# A minibinder for an MmcQ/YjbR family DNA-binding protein

The target is an MmcQ/YjbR family DNA-binding protein from the Rhizobium/Agrobacterium group.

Target sequence: MRTEDLEKWAMSLPGAVESAHFGKRDFRVGKRIFMSLPEAGRAVVKFTPDQQKLFLETEPGVCAAVPGGWGAKGWTSVYFADAEEDIIGHVMETAWRNVAPKGLLKPAHQAE

Starting binder: SNEELEAELEDDEFAMWLHLQNIKKAYRAAQRGRRELTLAEVRAFMREALSLIKEWAEKEERETNPVAKRMMREIRELIEEKYAVLSKIEKILQ

A model of the two together, with the target as the first chain:
């Protein structure tokens, strides 16, 4: 998956904005980070610790915990270049869902 | 709320820490003769860091919540460390 495809996908998520925070690009919703792009081929997302454990067990060639205390809080590196697109989409949407405002979490409104 | 601010600050602290790790990696590469950053990029990051140091010092001074104030100080200190590492890279590259 190319970096440009990842960026377009991130920007397609409801409420997503790109910023150049601290000299590197990140993607936010409701002022919260759901994905950062620190270098070519590697993204960083925030999972809950339980989500991180699951992704590390099921996608060990794609996901790795950030070292130290940040990793323990759920910050996770994602090596997207050779990963399947549906895996990367799931990773990105999971991270987005963790920080998105409630109004965005239920875009398919229940039958009224 | 204080909880929303602290969460946003933690995000910002992580973002700055992450960029600092990349700059440290670029410094180690420069010491070995590899150029991961151009001189122009280094100087642009140095100018940005100086601006951010001032911005975060002002935020820190205005903040009355001691937890948020400490987090803002920690962010400012990360930016200062980034500037110092960038300055070392600049000396190697110029």
């Amino acid at each position: 998956m190319r970096t440009e495809d990842l960026e377009k996908w991130a920007m397609s998520l409801p409420g997503a904005v790109e910023s150049a925070h601290f000299g590197k690009r990140d993607f936010r919703v409701g002022k919260r980070i759901f994905m950062s792009l620190p270098e070519a081929g590697r993204a960083v997302v925030k999972f809950t610790p339980d989500q991180q454990k699951l992704f590390l067990e099921t996608e060990p060639g794609v996901c790795a915990a950030v070292p130290g205390g940040w990793g323990a809080k759920g910050w996770t590196s994602v090596y997207f270049a050779d990963a399947e697109e549906d895996i990367i989409g799931h990773v990105m949407e999971t991270a987005w869902r963790n920080v998105a405002p409630k109004g965005l979490l239920k875009p398919a409104h229940q039958a009224e | 709320s204080n909880e929303e601010l602290e969460a946003e600050l933690e995000d910002d602290e992580f973002a700055m820490w992450l960029h600092l790790q990349n700059i440290k990696k670029a410094y180690r590469a420069a010491q070995r003769g590899r150029r991961e950053l151009t001189l122009a990029e280094v100087r642009a990051f140095m100018r940005e860091a100086l601006s951010l140091i001032k911005e975060w010092a002002e935020k820190e001074e205005r903040e009355t919540n001691p937890v948020a104030k400490r987090m803002m100080r920690e962010i400012r200190e990360l930016i200062e460390e980034k500037y110092a590492v960038l300055s070392k890279i600049e000396k190697i590259l110029q």

Every structure and every effect on binding described here comes from computation, with no experiment behind it.

## Helix 1 beside target K31, R32 and I33

The first step is D11->Y. In the parent, here the starting binder, D11 lies against target R32 and I33, forming a salt bridge with R32 and a hydrogen bond to the I33 backbone. Predicted binding deteriorates sharply. Tyrosine rests on target I33 and W75 but makes neither polar link, and binder A7, E8 and E10 lose packing contacts. A bulky, neutral ring probably cannot replace a compact charged anchor, and the parent stays.

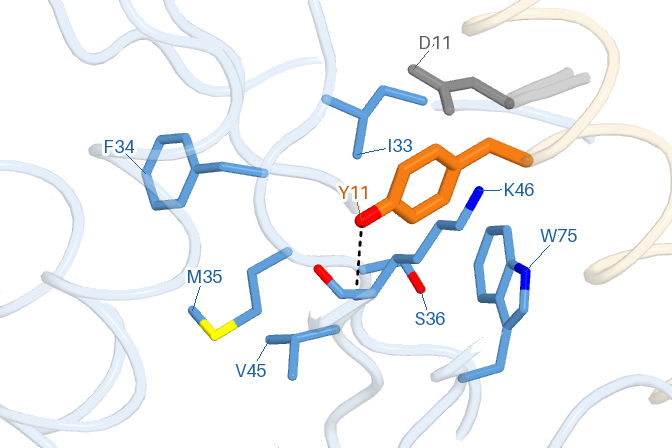
D11->Y near target I33, K46 and W75, with the old side chain gray, the new one orange and target residues blue. Throughout, dashed lines are the polar contacts of just the one model drawn; the text counts only contacts that most of the models share.

Next comes E8->S/K82->R. Binder E8 leans on target K31, while K82 in helix 3 only grazes target F22. With this pair, the target is expected to be held about equally tightly. Serine just brushes K31 and R32, and arginine remains at the fringe of F22. Neither original side chain seems essential, but the pair is not kept.

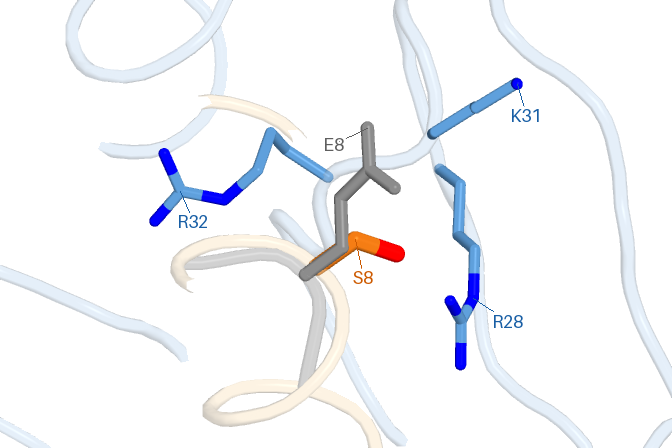
E8->S beside target R28, K31 and R32.

E8->L/E13->V replaces two helix 1 glutamates, which touch target K31 and W70 respectively. The result is predicted to be a looser binder than the parent and is dropped. Leucine covers K31 and R32, valine still meets W70, and binder W56 leaves target F22. Losing negative charge near a basic surface may hurt, as may valine's poor fit to a helix, but the two effects cannot be separated.

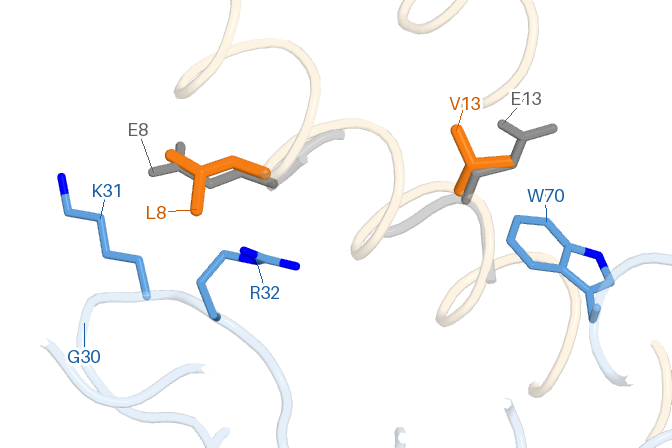
E8->L/E13->V with target K31, R32 and W70.

## Helices 2 and 3 at the target's F22 loop

I79->M alters a helix 3 residue that has no lasting contact with the target. Modelled binding remains comparable. The longer methionine reaches target F22 while binder W56 loses touch with it, so one contact may simply replace another. The parent keeps isoleucine.

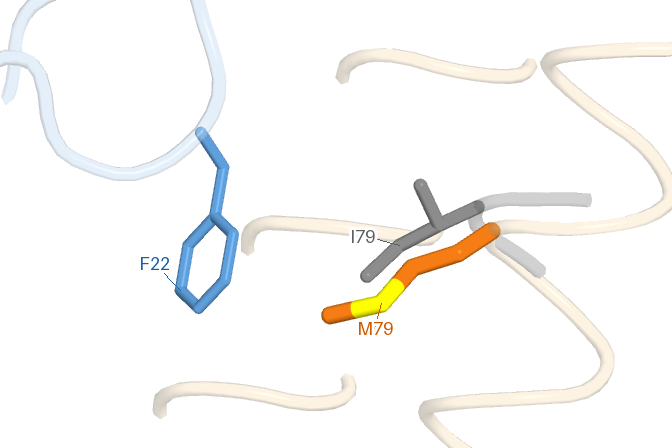
I79->M and target F22.

F45->L removes a helix 2 ring that lies against target G23. Should it be adopted, the predicted hold on the target would stay much the same. Leucine makes no steady contact, suggesting that the touch on G23 is worth little in this parent. The mutation is not carried forward.

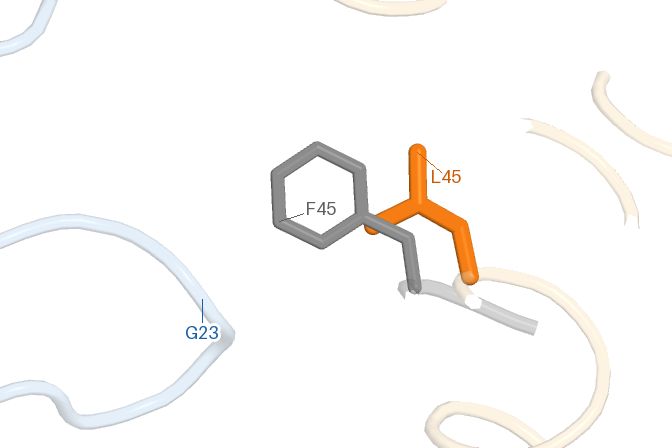
F45->L next to target G23.

## The hydrophobic face around target W70

F14->M/F45->L combines that same removal with a change to binder F14, which sits in helix 1 among target V44, V66, W70 and W75. This variant is computed to bind about as tightly as the parent, which stays. Methionine keeps both tryptophans and gains I33, though it gives up the valines. Since F45->L alone makes little difference, a flexible hydrophobic chain appears to be an adequate substitute for the F14 ring.

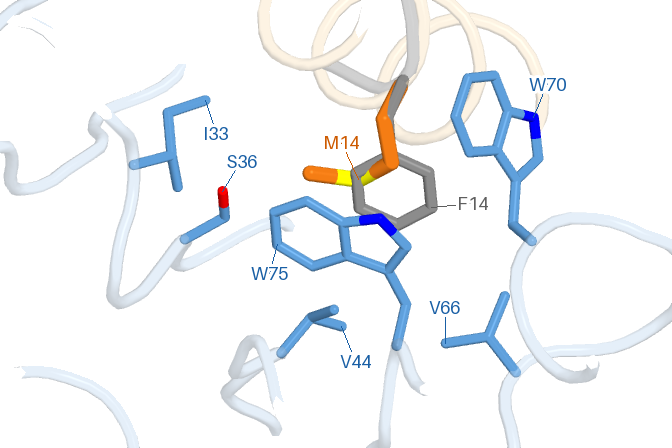
F14->M among target I33, V44, V66, W70 and W75.

F14->M/E36->L pairs the same mutation with one at binder E36, a loop residue away from the target. Predicted binding is again comparable. L36 stays out of contact, and M14 touches only target W70 and W75. Those tryptophans, shared by every version of position 14, may be its most useful partners. Neither mutation is retained.

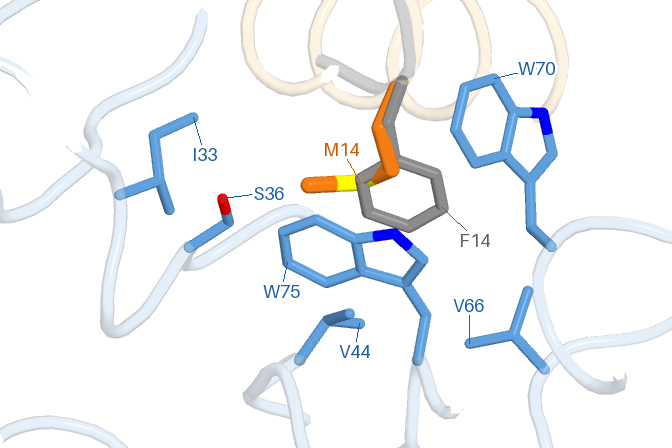
F14->M with target V44, V66, W70 and W75.

In E13->I/K82->W, the outgoing glutamate rests on target W70 and the lysine scarcely reaches target F22. The target is expected to be held no more and no less tightly. Isoleucine maintains the W70 contact. Binder W82 and E48 now meet F22, but D12, A15 and M16 release it, so packing seems to be redistributed without net gain. The parent is unchanged.

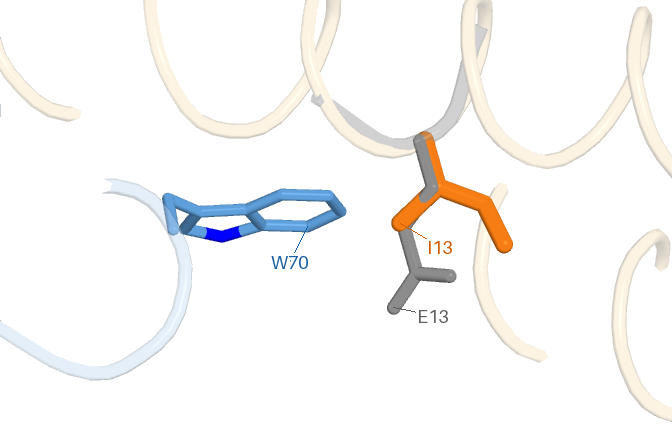
E13->I against target W70.

## The acidic residues facing target R28 and R32

D11->R reverses the charge of the aspartate that pairs with target R32 and bonds to the I33 backbone. The model gives a looser binder, and D11 stays. Arginine preserves the backbone hydrogen bond and extends toward target K46 and W75, but the salt bridge is gone, as is the packing of binder A7 and E8. A positive charge probably sits poorly among the target's basic residues.

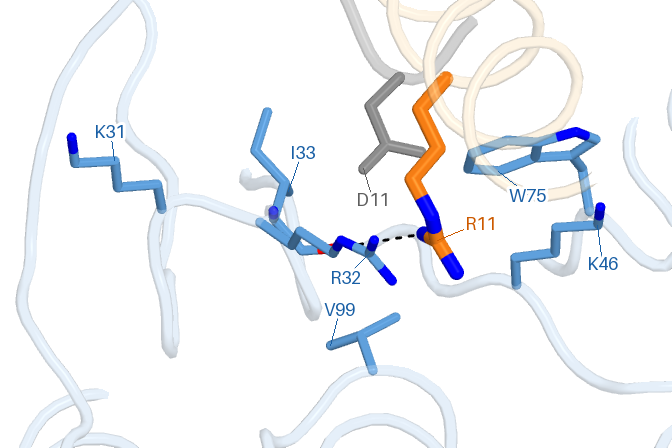
D11->R near target R32, I33, K46 and W75.

D11->N/M16->F exchanges the same aspartate for its neutral amide and replaces a binder methionine that touches target F22. Predicted binding deteriorates, and the pair is discarded. Asparagine keeps the packing and the backbone hydrogen bond but cannot form the salt bridge, while F16 finds no steady partner. Either mutation could be responsible, although all the variants at position 11 are consistent with a need for negative charge.

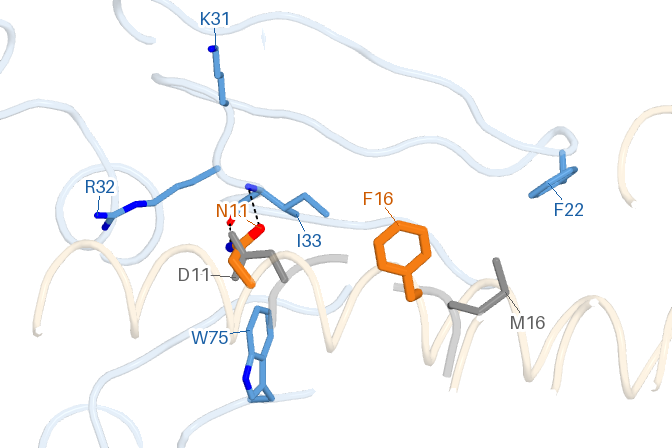
D11->N/M16->F with target F22, R32 and I33.

D12->E lengthens a helix 1 side chain that touches target F22 and forms a salt bridge with R28. With it, the target is predicted to be held more tightly, and this design becomes the parent. Glutamate keeps the R28 bridge but leaves F22, as do binder A15 and M16. Helix 2 takes up that ring through F45 and E48, and E48 also hydrogen bonds to the F22 backbone. The extra methylene plausibly preserves the charge pair while letting the target loop settle against helix 2.

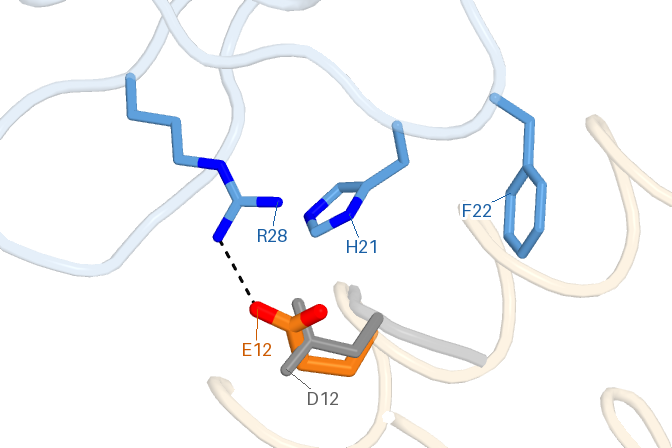
D12->E beside target H21, F22 and R28.

## Target P38 and the neighboring surfaces

L18->I/F45->Q changes a helix 1 leucine lying on target P38 and the helix 2 ring that now meets target F22. The resulting binder is expected to be weaker than the parent and is set aside. Both replacements keep those partners, but binder E48 loses its backbone hydrogen bond and A49 comes away from F22. Polar glutamine may support the loop less well, or branched isoleucine may sit awkwardly in the helix; this step does not distinguish them.

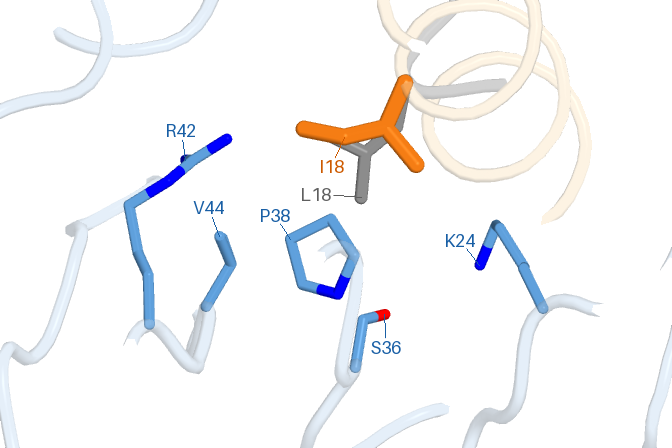
L18->I near target S36, P38 and V44.

N22->Q/E74->Q alters binder N22, which hydrogen bonds to the backbone of target P38, and E74, which lies off the interface. Computed binding remains comparable. Q22 preserves the bond and adds packing on the proline, while Q74 makes no lasting contact. Either amide apparently serves at position 22, and the parent stays.

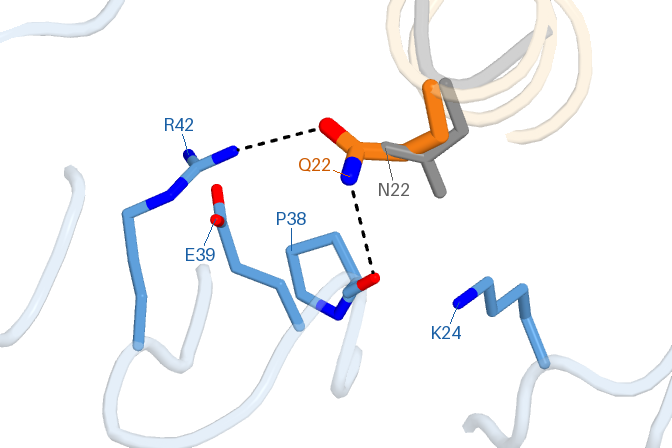
N22->Q with target K24, P38, E39 and R42.

A7->E/A49->L enlarges two binder alanines, one against target R32 and the other, in helix 2, against F22. Should both be adopted, the predicted hold on the target would be far weaker. E7 gains a salt bridge with R32, yet L49 makes no steady contact, F45 and E48 lose F22, and binder K25 comes near the like charge of target R42. Leucine may crowd the space that receives the F22 loop, though neither mutation is tested alone. Both alanines stay.

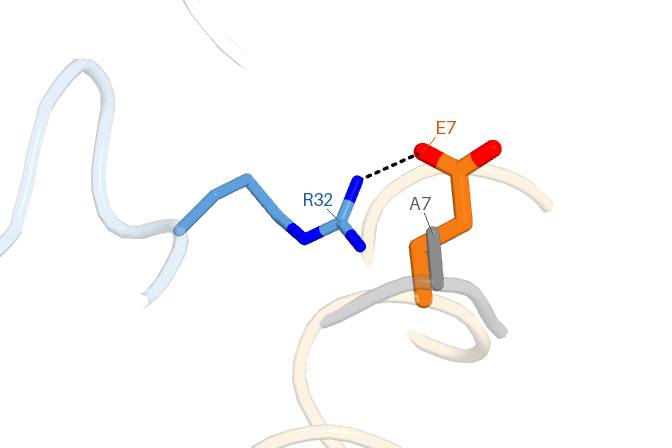
A7->E next to target R32.

L18->M/K82->I replaces the binder leucine on target P38 and the lysine that, in this parent, lies against target F22. The model predicts a tighter binder, and the pair is carried forward. Methionine reaches target V44 and isoleucine keeps the F22 contact, while binder I23 joins in at F22 and L52 meets target H21. A flexible chain at 18 and a more hydrophobic setting for F22 are both plausible causes, so the credit belongs to the pair.

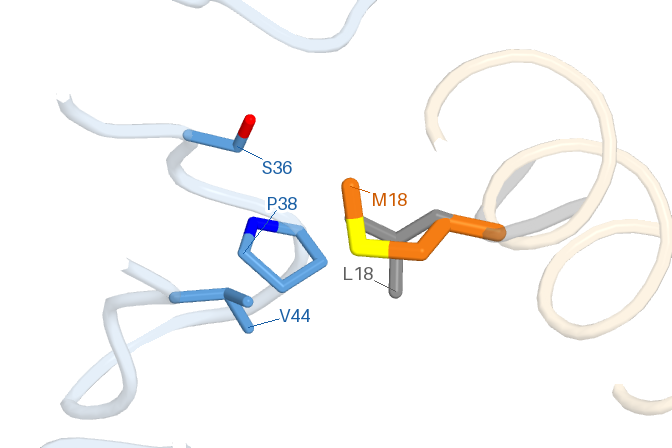
L18->M with target S36, P38 and V44.

## Along the length of helix 1

E8->P replaces the binder glutamate resting on target K31. Predicted binding deteriorates greatly, and the parent stays. Proline only skims target R32, and the binder shifts on the target, breaking the bridge from E12 to R28 and the packing of E10 on W70. Because serine is tolerated here in an earlier pair, the likely cause is proline's distortion of the helix more than the missing glutamate.

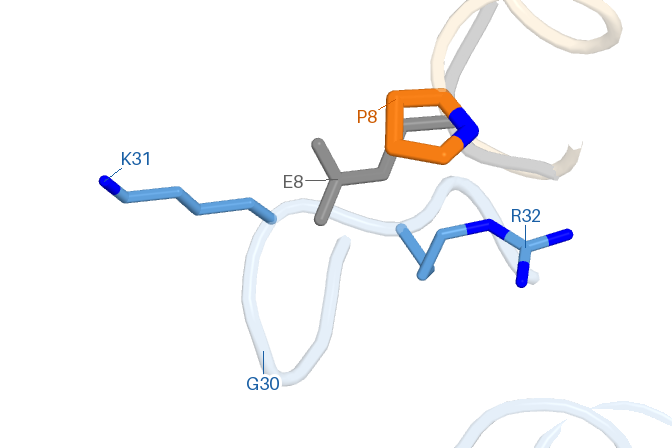
E8->P beside target G30, K31 and R32.

E13->M changes the binder glutamate that lies along target W70. The target is expected to be held just as tightly. Methionine covers the same ring, and binder M18 picks up target P38. Every residue tried at 13 reaches W70, suggesting that glutamate's nonpolar stem already supplies the useful contact. E13 is retained.

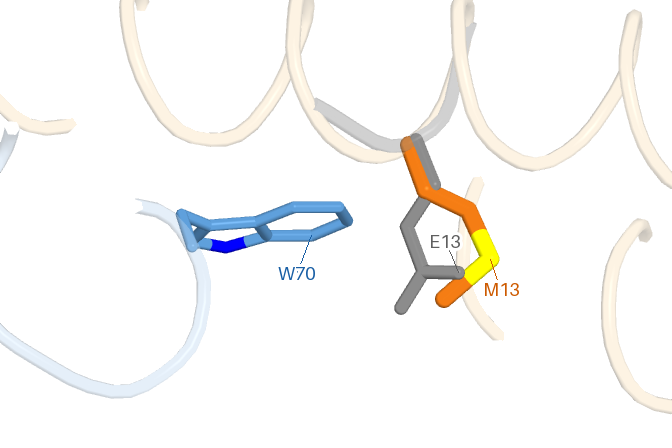
E13->M against target W70.

I23->F puts a ring in place of the binder isoleucine touching target F22. This variant is predicted to bind as tightly as the parent. Phenylalanine meets the same target ring and binder M18 again reaches P38, but the added bulk seems to offer no advantage. The mutation is not kept.

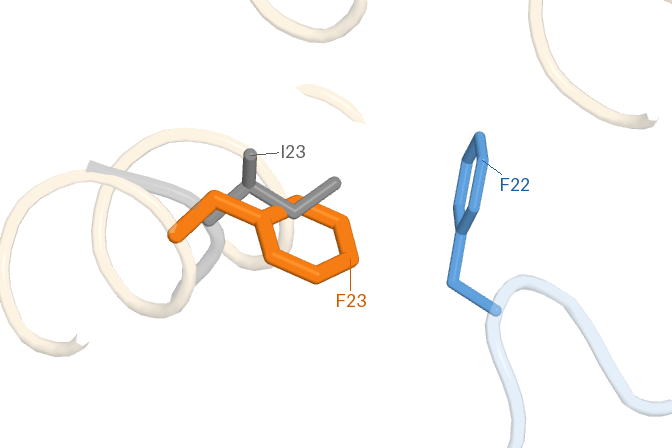
I23->F and target F22.

## What the target asks of a binder

The best design carries D12->E/L18->M/K82->I and is predicted to bind far better than the starting binder, with a confidently modelled interface.

Best design: SNEELEAELEDEEFAMWMHLQNIKKAYRAAQRGRRELTLAEVRAFMREALSLIKEWAEKEERETNPVAKRMMREIRELIEEIYAVLSKIEKILQ

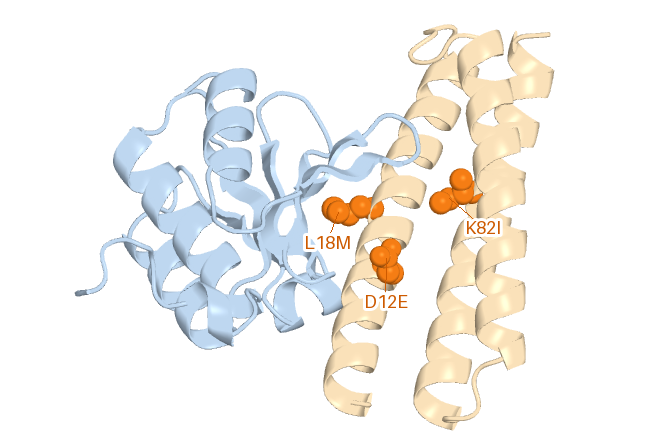
The final complex, with the target pale blue, the binder pale orange and the side chains that differ from the start as orange spheres.

The predictions favor an intact helix 1 that presents acids to the target's basic residues. Aspartate at binder position 11 pairs with R32 and bonds to the I33 backbone, while glutamate outperforms aspartate at 12, opposite R28. Binder E10 and K25 add salt bridges to target K46 and E39, though neither is varied here.

The same helix supplies a hydrophobic face. Phenylalanine or methionine suits position 14, against target W70 and W75, with binder W17 alongside and M18 reaching V44. An amide at 22 bonds to the backbone of target P38, and position 13 accepts several side chains.

The predictions also favor a largely nonpolar cradle for target F22, built from binder H19, I23, F45, A49, L52 and I82, with E48 hydrogen bonding to the loop. They disfavor proline at 8 and loss of the acid at 11. Bulk at 49 and a polar residue at 45 are suspect, although each is seen only alongside another mutation. Extra hydrophobic contact, or even a new salt bridge, brings no assured gain in predicted binding when other contacts are given up.